Design review of a minibinder against a PilZ domain-containing protein

A phenylalanine on one of the target's helices, with an arginine beside it and a methionine one turn along, marks the site on this PilZ domain-containing protein. The binder has 67 residues and meets it with two helices and the loop between them. All structures here are generated by a model, and the effects on binding are computed from them, not measured.

Target sequence: MGRFIPHPDDVPVELTLRKHACISRQRLHTISLGGMACNYHRAWRRGTALEVRMPTLGENACYNGYVAWCLRRKHGYLVGIAFIDEQTLFRARMSEQVCQIARYCHLHEPQAEQRQIEVLAQQWVEQHAAEFSHARVHQAFMQPALD

Starting binder: NSREETIEKKIEKQREKRKKDFYEIVEENKLLGLSSSTIDSLFDKIIKPADKEYREMLESLFDELEQ

Computed backbone of the complex, before any changes:
Amino acid sequence: MGRFIPHPDDVPVELTLRKHACISRQRLHTISLGGMACNYHRAWRRGTALEVRMPTLGENACYNGYVAWCLRRKHGYLVGIAFIDEQTLFRARMSEQVCQIARYCHLHEPQAEQRQIEVLAQQWVEQHAAEFSHARVHQAFMQPALD
Amino acid sequence: NSREETIEKKIEKQREKRKKDFYEIVEENKLLGLSSSTIDSLFDKIIKPADKEYREMLESLFDELEQ
């Protein structure tokens, strides 16, 4: 079982309905691999086909997925998103890591010079990168979207 | 032995594909401006858990086929 990696609240993420997508048994397999968890202002029904965009990384950072689960929270929803295949999951997790490295650099040294940015990136990866590929850890966010 | 060699070849092929994907993502994202040596170093750390995860998936598939 894979992890659903939380996306930071202060980094933009866009979820868009994918038109003409079909539900398939492939989605059950990709749900078990884990995915991304993000806060969102509206609910999404489990199984809904989505496109996930991370605009901080530019227009090419978009990834096709499906709603794995959706949990109501005090001020919105926590949406778990699985991706359409193994490669898409890997690319999405790499993009998420770049987003989180950029966020880490900005929070700790907002005016860091390039050398400092590289040190901070190394620090972040040393502390966190292993969390993006754990296959054996059940995720607190991995739940079927029921009812 | 033959199973192990097959698994190692698949891991190597997948790693090369993932390395290409990683470089595309990092190089297209000019937000960080990382040097090539830093990108190599980050990839080496990032890929180890992913290779382990992929190996476990392959071993599970081989176990299923041998049943």

At the start, the binder's first helix lies against target Phe90, Arg91 and Met94. Its loop reaches target Ile101, Ala102 and Ile117, and its second helix runs from target Glu118 past Val125 and back to Phe90. Each candidate is made from the incumbent, the best design so far, and compared with it. Below, residues belong to the binder unless marked as the target's.

Looking at aspartate 21 to tryptophan, leucine 34 to arginine and serine 35 to histidine, the predicted binding verdict is strongly unfavorable. In the incumbent, Asp21 hydrogen-bonds to target Gln87, rests on target Phe90 and forms a salt bridge with target Arg91, while Leu34 and Ser35 engage target Glu118. The candidate cannot be placed reliably. Disturbing both polar anchors is a plausible cause, but no swap can be singled out.

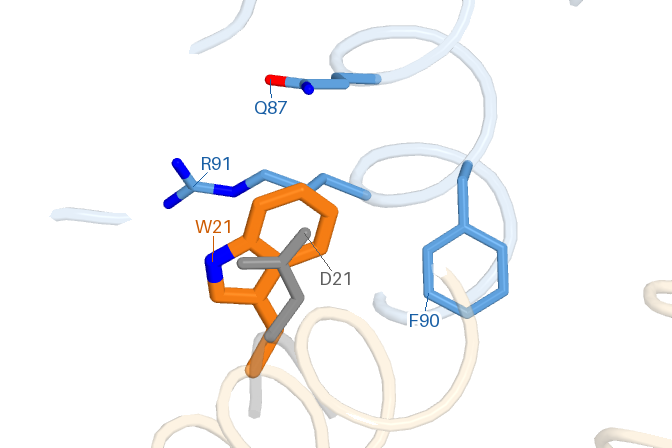
Aspartate 21 to tryptophan, with the old side chain gray, the new one orange, and target Gln87, Phe90 and Arg91 blue. Each close-up shows one of several predicted models, with close polar atoms joined by dashes; only those that persist from model to model count as bonds in the text.

Arginine 18 to valine is predicted to impair binding severely. Arg18 lies against target Phe90, and with valine there the model finds no convincing arrangement of the complex. A short, branched side chain presumably lacks the reach of arginine, and it also suits a helix less well.

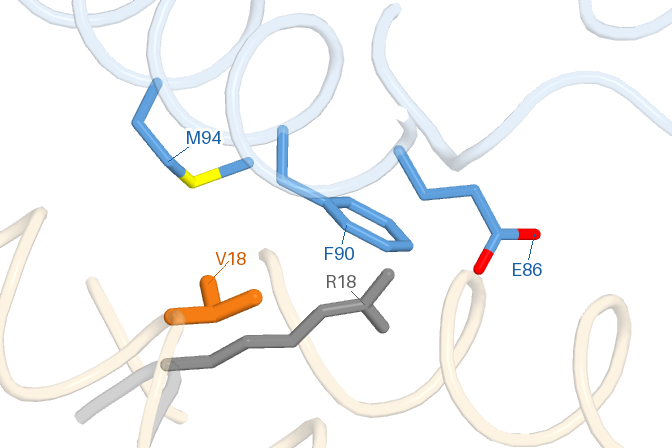
Arginine 18 to valine, with target Glu86, Phe90 and Met94.

Predicted affinity for the leucine 32 to glutamine variant goes down. From the loop, Leu32 nestles among target Ile101, Ala102 and Ile117, and its backbone hydrogen-bonds to target Gln114. Glutamine only grazes that last residue. Other binder side chains pick up some packing, but apparently not enough to offset putting an amide at a hydrophobic patch.

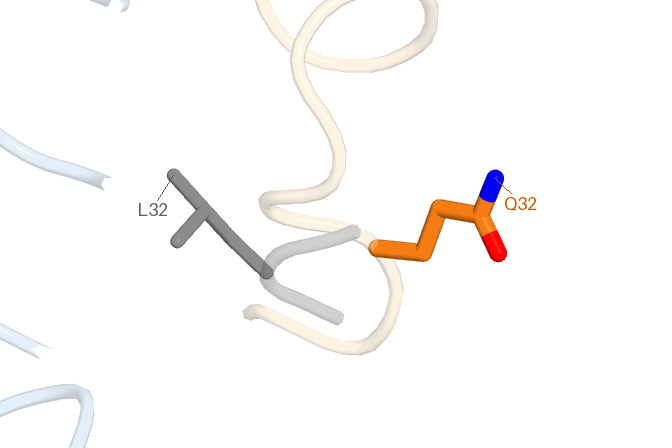
Leucine 32 to glutamine, with the old binder laid onto the new pose and no target residue near enough to draw.

After aspartate 21 to threonine, leucine 34 to histidine and proline 49 to arginine, the binder is expected to bind far more loosely. Threonine cannot supply the charge that pairs Asp21 with target Arg91. Leu34 normally leans on target Glu118, and Pro49, in the second helix, skims target Ala130 and Ser133. No dependable pose emerges, so the new contacts and each swap's share of the loss are unknown.

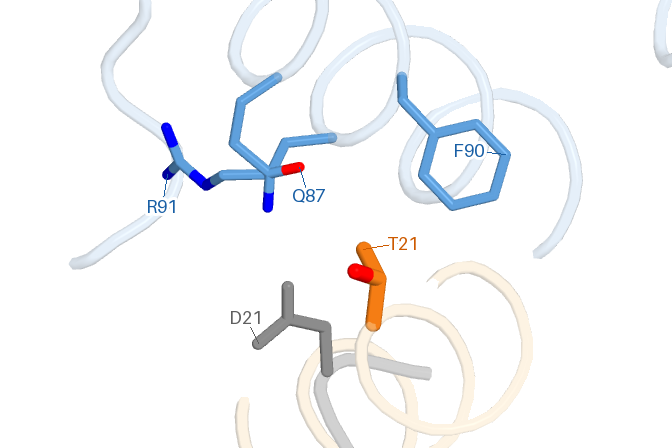
Aspartate 21 to threonine, with target Gln87, Phe90 and Arg91.

The computed verdict on isoleucine 25 to arginine, leucine 31 to glutamine and isoleucine 46 to valine is reduced binding. Ile25, in the first helix, sits against target Arg91 and Met94. Arginine adds hydrogen bonds to target Tyr63, Ser95 and the Arg91 backbone, but leaves the methionine and brings like charges together. Gln31 gives up target Ala102, Val46 keeps target Met94 and Gln97, and the pose shifts. Repulsion and lost packing may outweigh the new bonds.

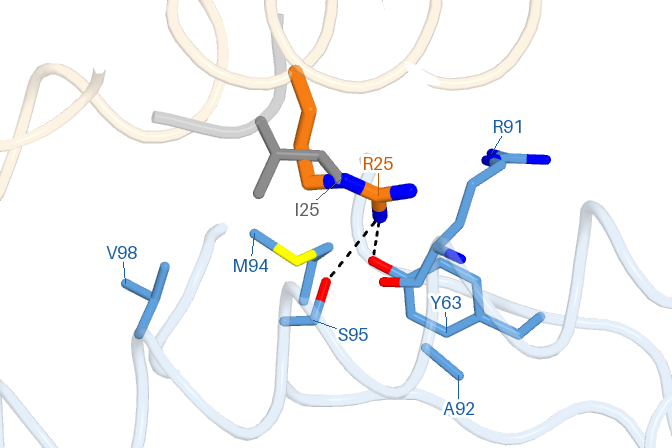
Isoleucine 25 to arginine, with target Tyr63, Arg91, Met94 and Ser95.

Looking at leucine 31 to isoleucine, the modelled binding verdict is neutral. This loop side chain trades target Ala102 for target Thr56, and a few contacts come and go along the second helix. The position seems to tolerate another hydrophobic shape of the same size. With no gain, the starting design remains the incumbent.

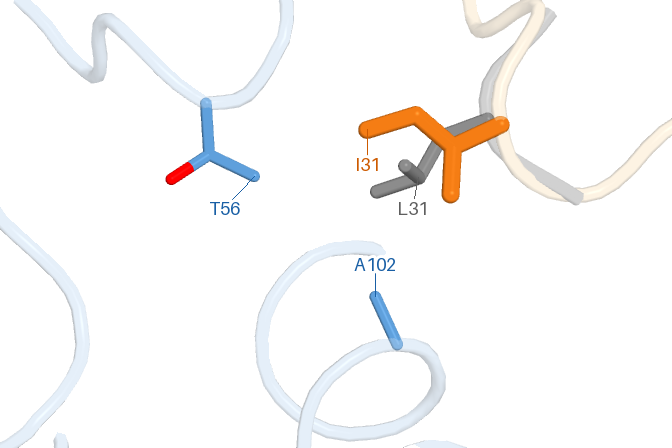
Leucine 31 to isoleucine, with target Thr56 and Ala102.

Swapping lysine 17 to arginine, asparagine 29 to methionine and lysine 48 to alanine is predicted to impair binding greatly. Arg17 keeps target Gln87 and adds a salt bridge to target Asp85 and a hydrogen bond to target Thr88. Position 29 moves from target Leu57 to target Val98, and position 48 has no lasting partner either way. The binder shifts, however, and Leu42 and Ile46 lose target Ala121 and Met94 respectively. Local gains appear to come at the expense of the overall fit.

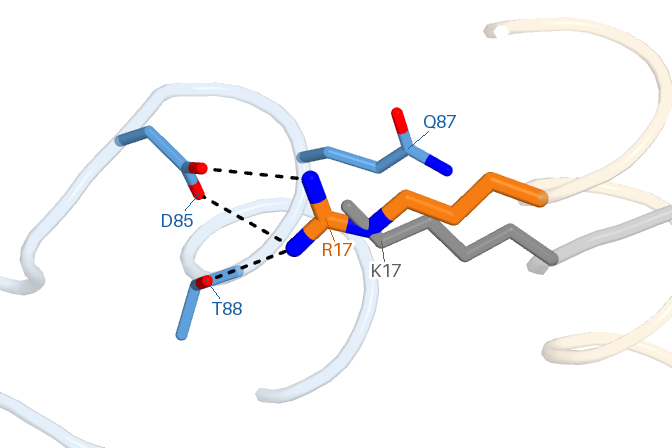
Lysine 17 to arginine, with the old binder laid onto the new pose beside target Asp85, Gln87 and Thr88.

Predicted affinity for the variant with isoleucine 25 to leucine, glutamate 28 to isoleucine and serine 41 to aspartate drops sharply. Leu25 holds target Met94 but loses target Arg91, and Ile28 lacks even the glutamate's faint touch on target Asn60. Asp41 gives up the serine's hydrogen bond to target Gln122, while nearby Thr38 and Leu42 lose some packing. Losses on both helices may be adding up.

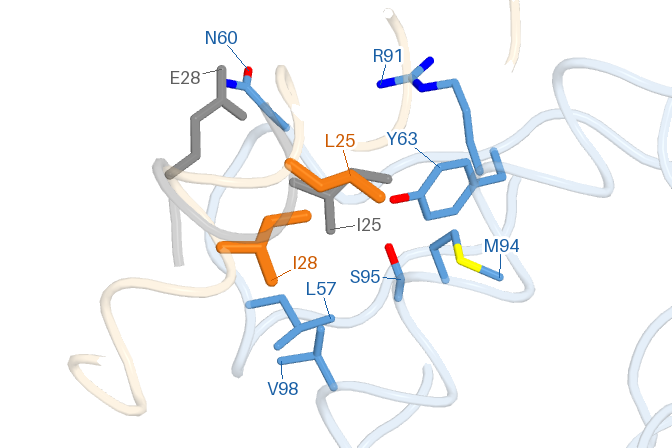
Isoleucine 25 to leucine and glutamate 28 to isoleucine, with target Leu57, Asn60, Arg91 and Met94.

After valine 26 to aspartate, the binder is expected to bind much more loosely. Val26, in the first helix, only brushes target Val98, yet the candidate has no trustworthy pose. So light a contact does not explain the loss. A charge may be costly in these hydrophobic surroundings, or it may unsettle the binder's own fold.

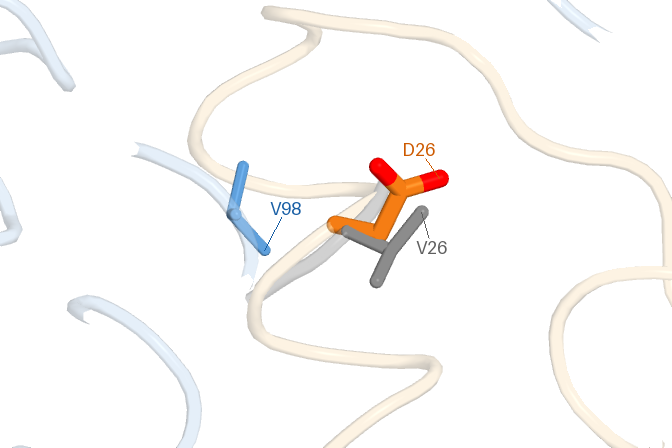
Valine 26 to aspartate, with target Val98.

The predicted verdict on leucine 32 to glutamate is reduced binding. Glutamate leaves target Ile101, Ala102 and Ile117 and finds no stable partner. Glutamine also loses this packing, so the likelier cause is the missing hydrophobic side chain rather than the charge alone.

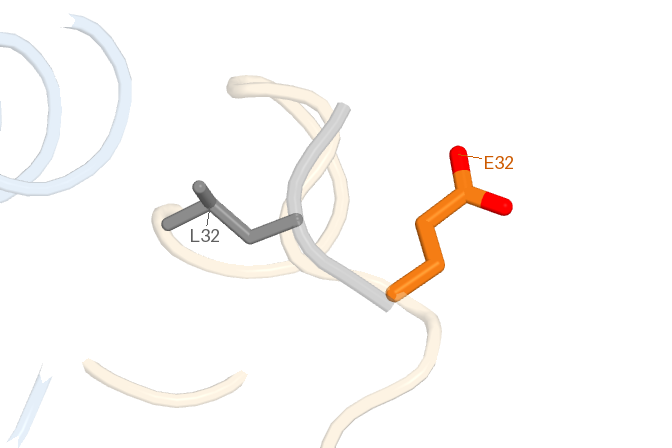
Leucine 32 to glutamate, with the old binder laid onto the new pose and no target residue within drawing range.

Looking at leucine 31 to tryptophan, leucine 34 to aspartate and alanine 50 to lysine, the computed binding verdict is unfavorable. Trp31 spreads over target Ile101, Ala102 and Ile117, but Leu32 loses the first two, so the ring seems mostly to displace its neighbor. Asp34 drops the leucine's contact with target Glu118, and the Gly33 backbone releases target Gln114. Lys50 meets target Phe90 more fully than alanine does, without rescuing the set.

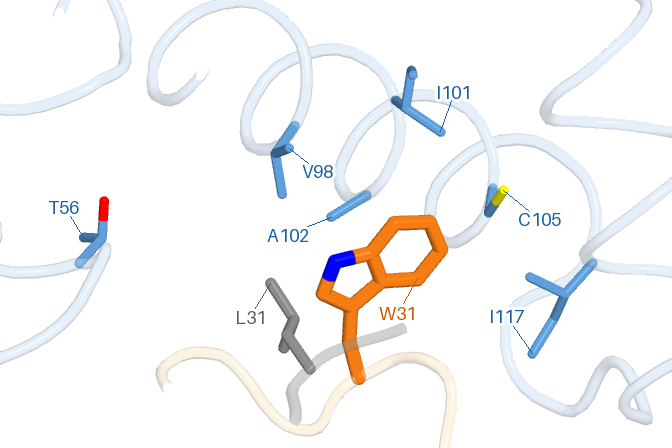
Leucine 31 to tryptophan, with target Ile101, Ala102, Cys105 and Ile117.

Isoleucine 47 to asparagine is expected to impair binding. Ile47 presses on target Phe90 from the second helix, whereas asparagine hardly reaches it, and Tyr54 also comes away from target Glu86. The aromatic ring appears to prefer a nonpolar partner here.

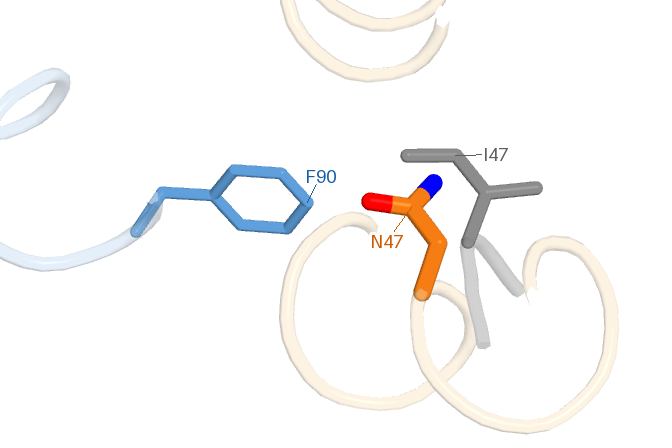
Isoleucine 47 to asparagine, with target Phe90.

Predicted affinity for the glycine 33 to asparagine variant goes up. Both residues hydrogen-bond to target Gln114 through the backbone. Meanwhile Leu32 loses its own bond to that residue, and Glu53 its salt bridge to target Arg93, so the contacts do not explain the gain. Replacing a flexible glycine may steady the loop. This candidate becomes the incumbent, and Asn33 is carried forward.

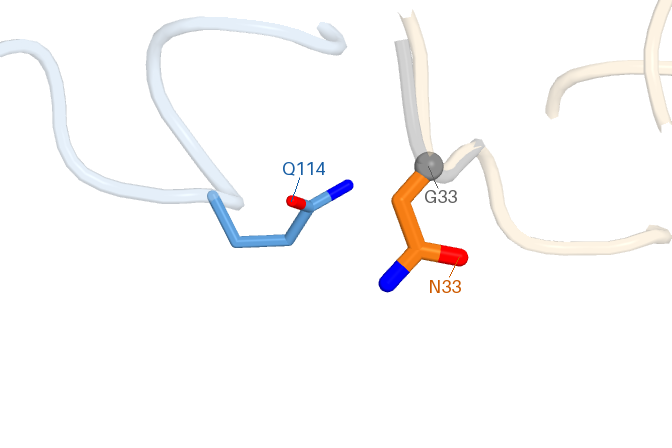
Glycine 33 to asparagine, with target Gln114.

After arginine 18 to glutamine, the binder is predicted to bind more loosely. In the present incumbent, Arg18 both touches target Phe90 and forms a salt bridge with target Glu86. Glutamine keeps only the ring contact. Together with the larger loss for valine, this suggests that length and positive charge both count.

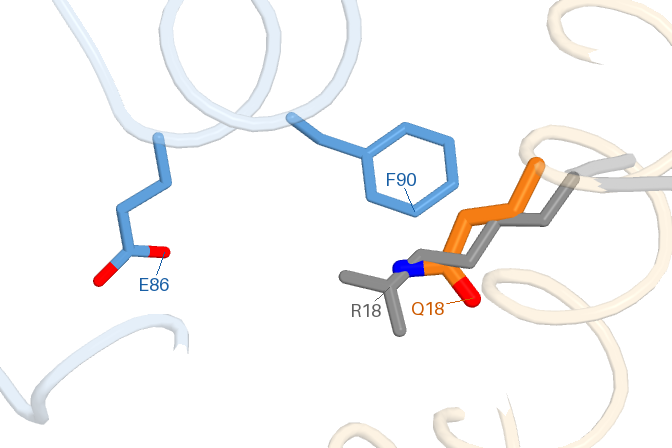
Arginine 18 to glutamine, with target Glu86 and Phe90.

The modelled verdict on glutamate 24 to asparagine, asparagine 29 to serine and asparagine 33 to glutamate is essentially unchanged binding. Target Arg91 loses its salt bridges to both Glu24 and Asp21, and Ser29 only skims target Leu57 and Val98, where asparagine sits snugly. Glu33 preserves the backbone bond to target Gln114. The contacts leave it unclear why the losses cost so little, and the incumbent stays.

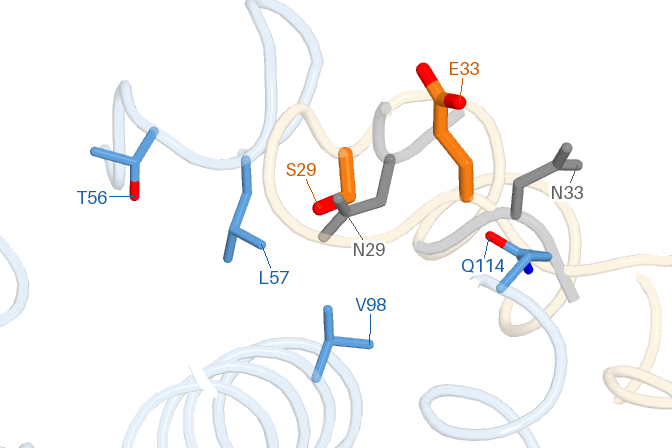
Asparagine 29 to serine and asparagine 33 to glutamate, with target Thr56, Leu57, Val98 and Gln114.

Looking at lysine 17 to methionine, asparagine 29 to glutamine and leucine 32 to isoleucine, the predicted binding verdict is favorable. The incumbent's Leu32 contacts target Ile101 and Ala102, and isoleucine extends this to target Cys105 and Ile117. Gln29 keeps target Leu57 and Val98, while Met17 eases away from target Gln87. Val26 and Leu31 now settle on target Val98, and Lys30 makes a backbone-to-backbone hydrogen bond with target Leu57, though the second helix sheds some packing. A better seated loop is a reasonable explanation, but no single swap can take the credit. All three are kept.

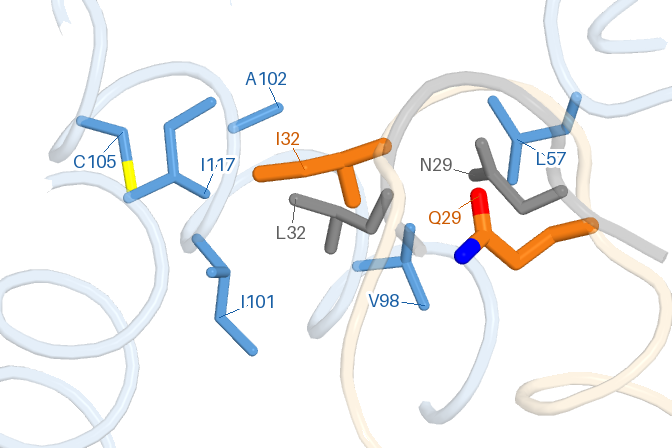
Leucine 32 to isoleucine and asparagine 29 to glutamine, with target Leu57, Val98, Ile101, Ala102, Cys105 and Ile117.

The best design overall thus carries Met17, Gln29, Ile32 and Asn33. It is predicted to bind far better than the start, and its interface is modelled with confidence.

Final binder: NSREETIEKKIEKQREMRKKDFYEIVEEQKLINLSSSTIDSLFDKIIKPADKEYREMLESLFDELEQ

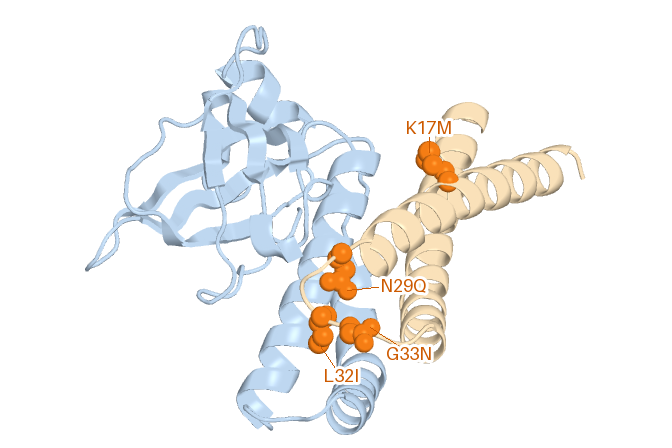
The final complex, with the target pale blue, the binder pale orange and the side chains that differ from the start as orange spheres.

The predictions favor a binder that covers two hydrophobic areas. Around target Phe90 and Met94, the final design uses Phe22, Ile25 and Ile46, and single swaps support a long, positive side chain at 18 and a nonpolar one at 47. Around target Val98, Ile101, Ala102 and Ile117, they favor valine over aspartate at 26, leucine or isoleucine at 31 and 32, and asparagine over glycine at 33.

Polar contacts border these areas. Asp21 and Glu24 pair with target Arg91, although one candidate loses both bridges at no evident net cost, and Ser35 and Thr38 hydrogen-bond to target Glu118. Asp21, Ile25 and Leu34 look worth keeping, with the caveat that they are only ever changed alongside other residues. The clearest things to avoid, on these predictions, are a polar side chain at 32 or 47, an acid at 26, and a shorter, uncharged residue at 18. New hydrogen bonds also deserve caution when they come with a shifted pose and lost hydrophobic packing.